Scientist: The target is the amino acid ABC transporter ATP-binding protein from Campylobacter sp.

Target sequence: MLQIRDINKKIGSHTILSNISFDIKKGEIIAIIGPSGSGKTTLLRSLNYLEIPDSGILEFSDGSLKIDFKSHPSKQEILNLRRKMGMVFQSYNLFAHLNATQNITQGLISVQKIDKDKAIQIALNLLNKFGLKDKANAYPSSLSGGQQQRVAIARAVALKPNILLLDEPTSALDKELVSEVLSTLKMLAN

Starting binder: MEVYVWDGKEFINGDEPVDVEVDDDDTEEEVFEKIKKAVKENTDEPNLPFDPETYSLSFLIPLPQ

The two are predicted to dock like this:
């Protein structure tokens, strides 16, 4: 599905990313294990152009996008990349004033210009798929950390990216809730 | 699941992942132990300090089209 070759990033004299290369195959969950706060976030954000690498190649196998970071991708290439890469942050970043359904529909309505009623049906189907049917009208303050994480995953998935990037999704969760996130990730890959 | 080991700026083991089978009901500690075993058995890095208090997991999930 995706090939990543020789991603490099420095800030001053400090090397943050050094010659990162890997492949993502269809149906294959990739996990990165390493020290907490050790630059994995920077790698994931580089794949979504939230951080800008100094060099490297990112190429989708279907020929839909190839980015050479050294040659400064165009605005359209960046927008295409961000559409293909869904990002789920460690801190969820749910809008506290929006309920679970509204958090999911916000990008569908405002960015993708999807009809409101259709966007609501998409959100309700995703909430049901993730076992959150009863939480459709709940606000983030009334959701567990695992429920908030699944709403954040549903929000990212709703935009139909090719790859979902989850930045340390279990570090803020109680031990018993980790299995819920892992089960959700396995279901998404199928 | 394909697991890459991150040292702070690069992947170790020559950028080669290890394959780890994870069950839906595994705890974080069980996942870390399975990763530790797979790394020990399949790489030259047998004694990495995989500890949930200091190590974390990040994921990249290809979605069906």

Colleague: None of these binders has been made or tested; all structures and binding effects are predictions.

Scientist: Is V3A/I61L positive, negative or null for affinity?

Colleague: Null, by prediction. Alanine in the binder's first strand loses contact with target I33. Leucine at 61 keeps the same hydrophobic neighbors and adds target L188. The starting design stays the baseline.

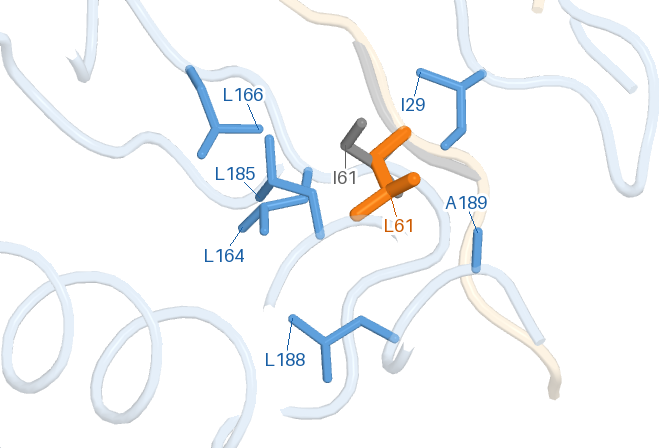
I61L near target L164, L185 and L188, with the old side chain gray, the new one orange and target residues blue. Each close-up shows one of several predicted models, with close polar atoms joined by dashes; a bond that most other predictions lack is treated as absent in the text.

Scientist: Y4M/F11M binds better than the baseline. Agree or disagree?

Colleague: Disagree; it's predicted to bind worse. M4 keeps the strand's contacts and adds target I32, but M11, in a loop, loses target F22 and L43. Flexible methionine may cover this hydrophobic patch less well than a ring.

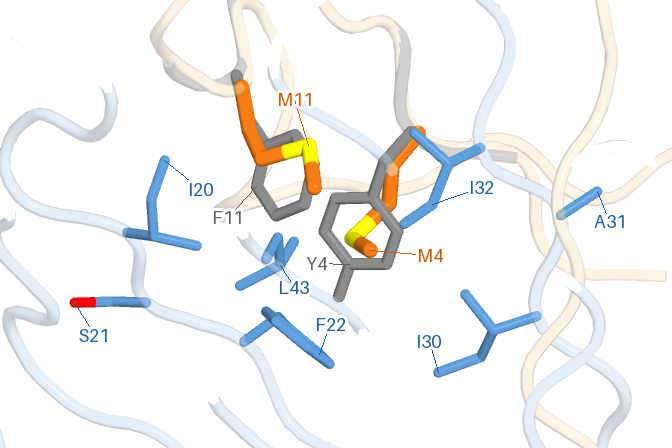
Y4M/F11M with target I20, F22, I30, I32 and L43.

Scientist: I need at least the baseline's affinity. Does Y4K/S58M clear that bar?

Colleague: No, it's predicted to fall far short. Lysine puts a charge beside nonpolar target F22 and I30. In the third strand, methionine reaches target K40, T41 and D167 but gives up serine's hydrogen bond to the target's E168 backbone. Either could be costly.

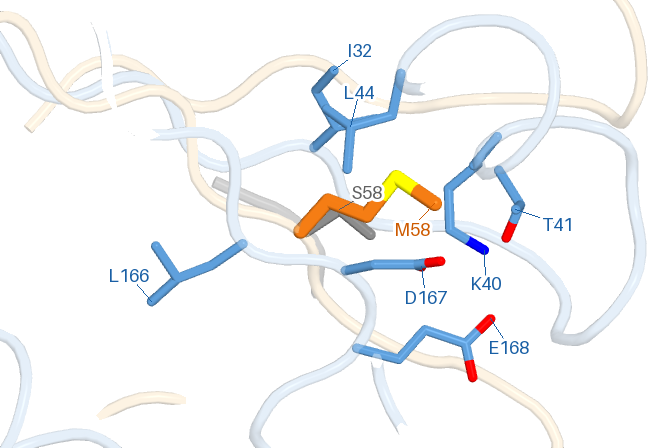
S58M among target K40, T41, L44, D167 and E168.

Scientist: Is E2V/F11N predicted to bind more strongly?

Colleague: No, more weakly. Valine removes a negative charge near target E28 but loses target I30. Small, polar asparagine keeps only I20 of the four target residues F11 touched, which plausibly outweighs any relief from repulsion.

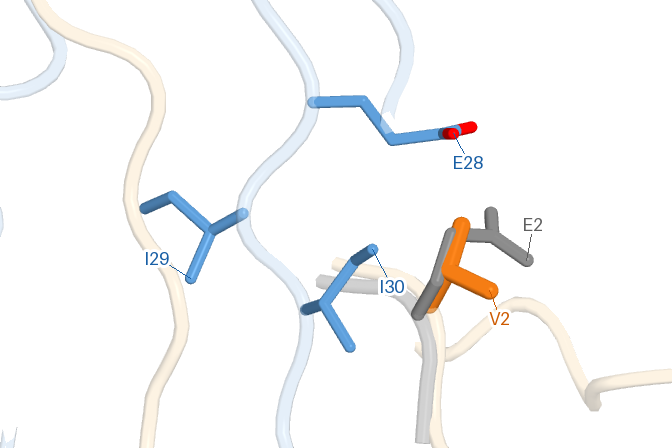
E2V beside target E28, I29 and I30.

Scientist: Would V5F/V22F improve, impair or maintain binding?

Colleague: It's expected to maintain it. F5 meets target I33, as valine did. F22, in a binder loop, gains target I29, L182 and K186, while binder V3 and I35 lose target I33, so the changes may cancel.

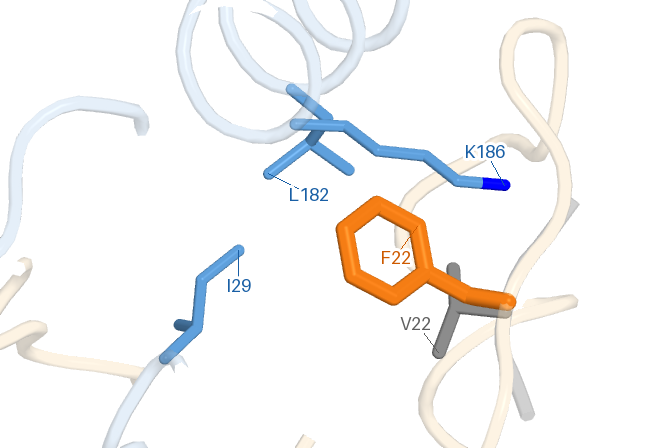
V22F with target I29, L182 and K186.

Scientist: What's the expected outcome of E10D/I61L?

Colleague: Comparable to the baseline. The shorter acid in the loop still touches target S18, and L61 again adds target L188. Both edits preserve the side chain's chemistry, which may explain the tolerance.

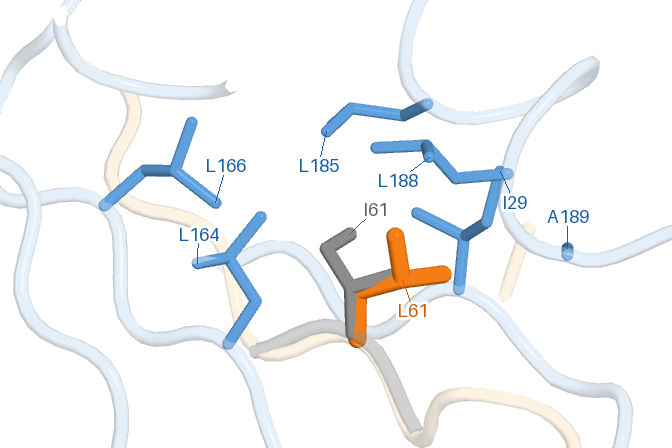
I61L with target I29, L164, L185, L188 and A189.

Scientist: How would you rate V5S/Q65D for affinity?

Colleague: Negative, in the prediction. Polar serine only grazes target I33, where valine offered a hydrophobic contact. At the binder's tail, aspartate loses glutamine's faint contact with target P161 and N162. I suspect the serine, though it isn't isolated.

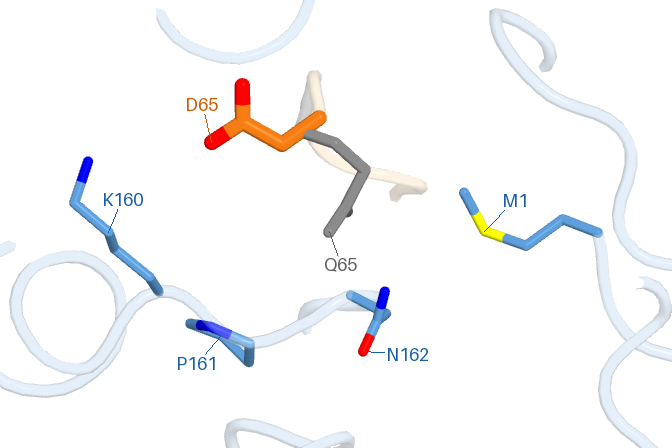
Q65D near target K160, P161 and N162.

Scientist: Suppose I claim Y55T/F59V is a better binder. Do you agree?

Colleague: No, it's computed to bind worse. Both edits shrink aromatics in the third strand. T55 loses target I33 and P35, and V59 loses target A31, L182 and L185, probably leaving a hydrophobic pocket underfilled.

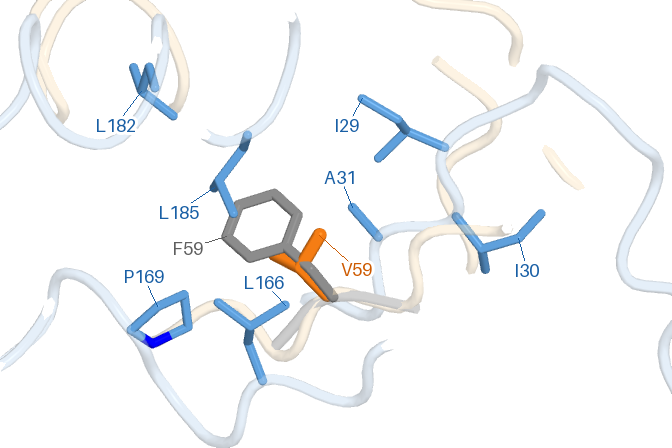
F59V with target A31, L166, P169, L182 and L185.

Scientist: Is E2V/F59W at least as good as the baseline?

Colleague: Yes, it's predicted to match it. Tryptophan keeps most of the pocket, trading target L182 for I29, so a large ring seems to suit it. V2 keeps its contacts this time, making F11N the likelier problem in the earlier pairing.

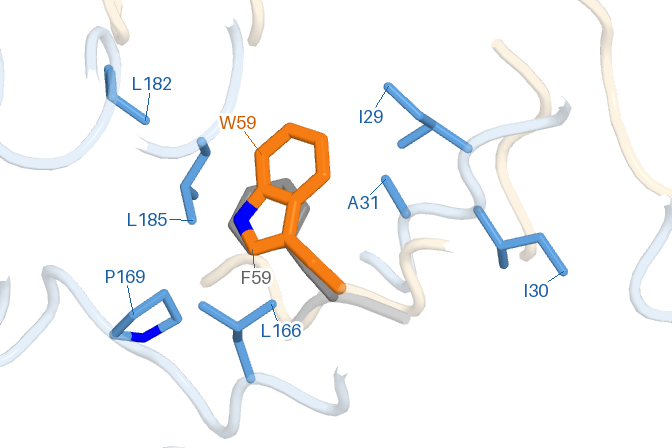
F59W with target I29, A31, L166, P169 and L185.

Scientist: Should K9Y/Y55G bind more strongly?

Colleague: No, the prediction is comparable. Y9 retains the loop's backbone hydrogen bond to target S18. Glycine gives up most of Y55's contacts, but binder F50 picks up target G34 and P35. That ring seems dispensable, pointing to F59V in the Y55T variant.

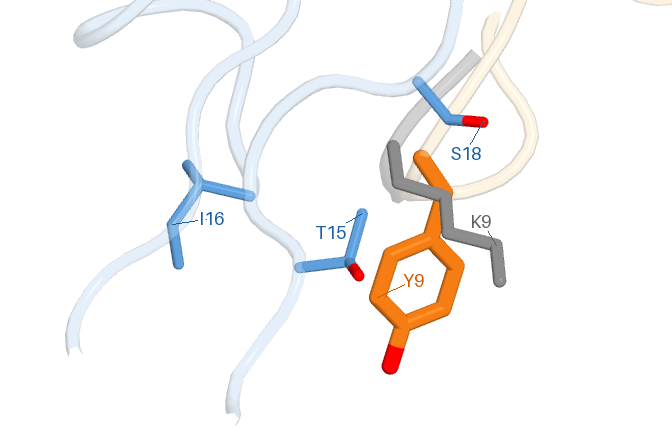
K9Y near target T15, I16 and S18.

Scientist: What's your estimate for E2K/V5L?

Colleague: It's predicted to improve binding and becomes the baseline. Lysine turns the repulsion from target E28 into a salt bridge while keeping the backbone pairing. L5 only brushes target I33, so the charge reversal is the likelier explanation, though the edits come together.

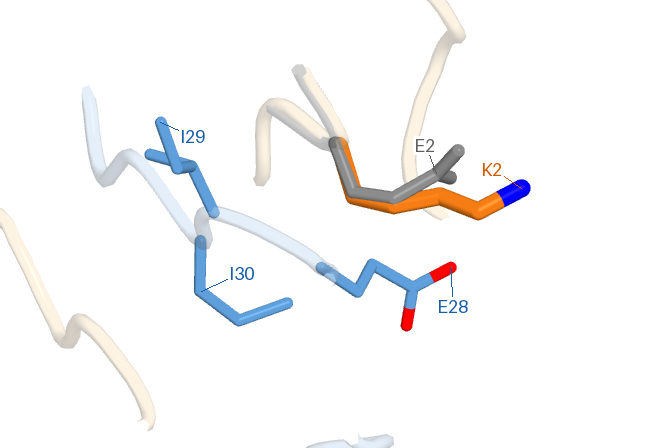
E2K beside target E28, I29 and I30.

Scientist: How does K2R/D26N compare with that baseline?

Colleague: Its predicted binding is similar. Arginine keeps the salt bridge to target E28 but also approaches positive target K25. Loop position 26 hardly reaches target S179 either way. We keep K2 and D26.

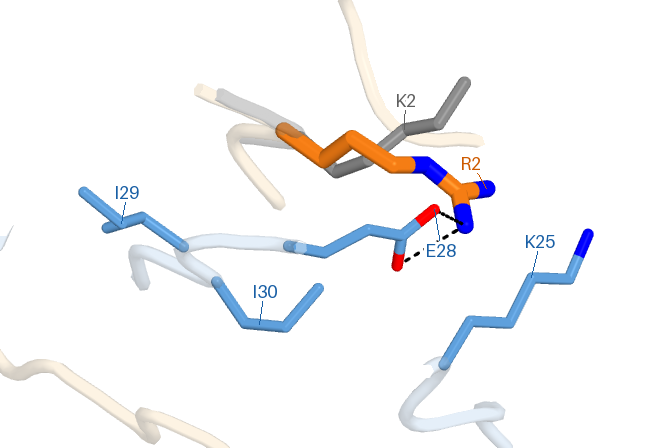
K2R with target K25, E28, I29 and I30.

Scientist: Positive, negative or null for W6F/F50L?

Colleague: Positive, by prediction, so both edits join the baseline. In the first strand, F6 still meets target L17, I20, I32, G39 and K40, but loses G34, L43 and tryptophan's hydrogen bond to S38. Loop residue 50 touches target I33 as before. These contacts don't explain the gain.

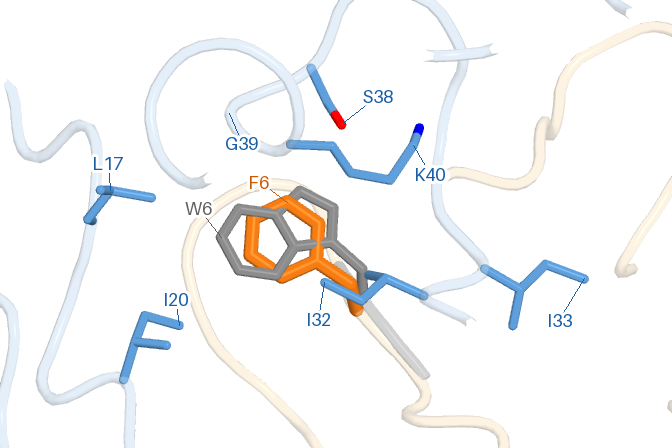
W6F among target L17, I20, I32, S38, G39 and K40.

Scientist: F6M/E10Q beats the baseline. Agree?

Colleague: I disagree; it's modelled as about equal. Methionine loses target L17 and I20 but keeps I32, G39 and K40, and neutral Q10 still touches target S18. Apparently neither that ring nor that charge is essential.

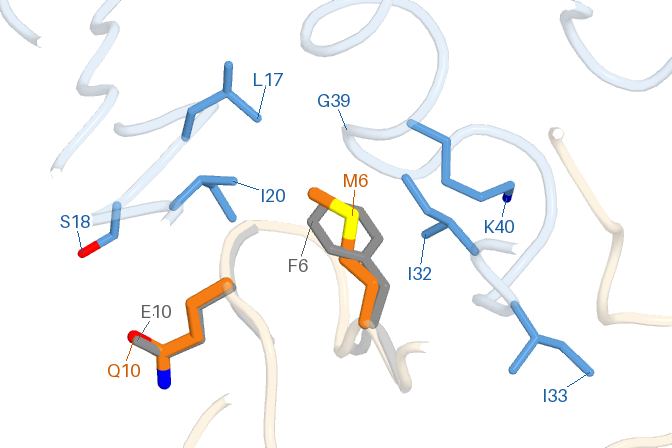
F6M/E10Q with target L17, S18, I20, I32, G39 and K40.

Scientist: Does F11P/S58M at least match the baseline?

Colleague: No, its predicted binding falls short. Proline loses the ring's hold on target I20, S21, F22 and I32. M58 adds contacts with target I32 and L43 but again forfeits the hydrogen bond to E168. Both positions have featured in weaker variants, so I can't divide the blame.

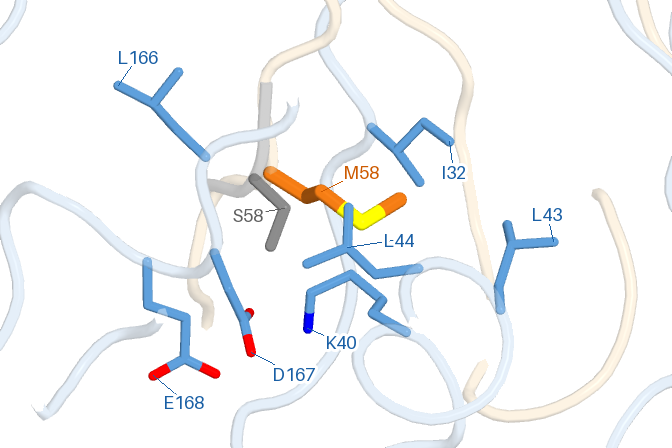
S58M among target I32, K40, L43, L44 and E168.

Scientist: Is F6K/P62L predicted to bind more tightly?

Colleague: No, less tightly. Lysine hydrogen-bonds to the backbone of target I16 and S38 but abandons hydrophobic L17, I20 and I32. Leucine, ending the third strand, adds backbone bonds to target G27 and E28. Those gains may not repay the lost nonpolar contact.

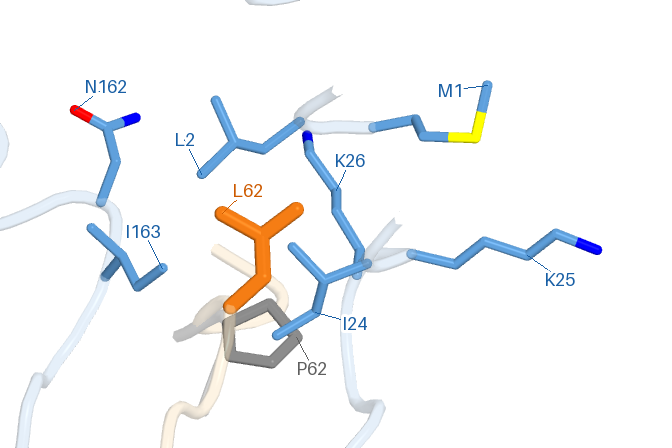
P62L with target M1, I24, K25, K26, N162 and I163.

Scientist: Does L5K/I61L improve, impair or maintain binding?

Colleague: It's predicted to impair it severely. Lysine brings a charge against hydrophobic target I33, while L61 trades target L166 for I29 and stays among nonpolar neighbors. I61L appeared in two neutral variants on the starting baseline, so I suspect L5K.

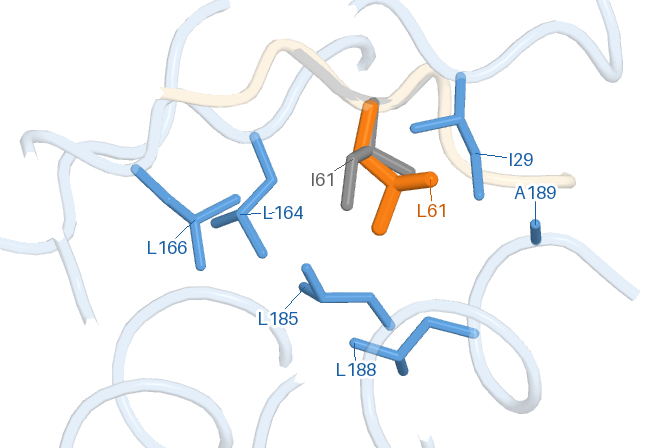
I61L with target I29, L164, L166, L185, L188 and A189.

Scientist: Which design comes out best?

Colleague: The one carrying E2K/V5L/W6F/F50L, predicted to bind better than the start, with a confidently modelled interface: MKVYLFDGKEFINGDEPVDVEVDDDDTEEEVFEKIKKAVKENTDEPNLPLDPETYSLSFLIPLPQ

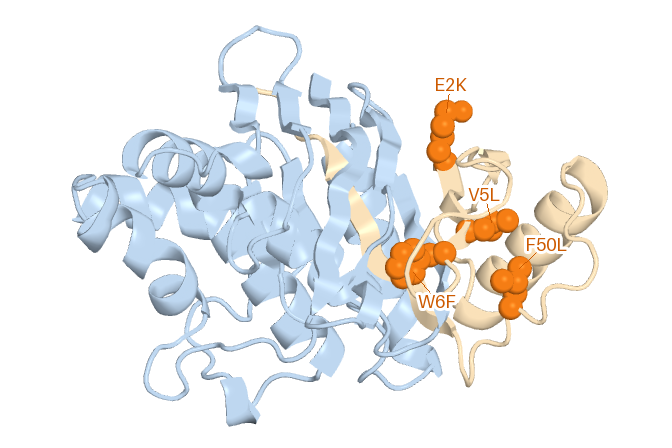
The final complex, with the target pale blue, the binder pale orange and side chains that differ from the start as orange spheres.

Scientist: So what does this target want from a binder?

Colleague: The predictions favor backbone pairing: binder positions 2, 4 and 6 with target I29 to I33, and 56 to 63 with target I30 to G34 and N162 to L166.

Since the edits come in pairs, side-chain preferences are inferences. The favored binder has a positive charge at 2 facing target E28, nonpolar residues at 5 and 6, and aromatics at 4 and 11 over the patch around target F22. It keeps a small hydrogen-bonding serine at 58, a large ring at 59, and isoleucine or possibly leucine at 61 toward target L185. Positions 9, 10 and 55 look tolerant.

The predictions argue against lysine at 4, 5 or 6, serine at 5, methionine at 58, and removing the ring at 11 or 59.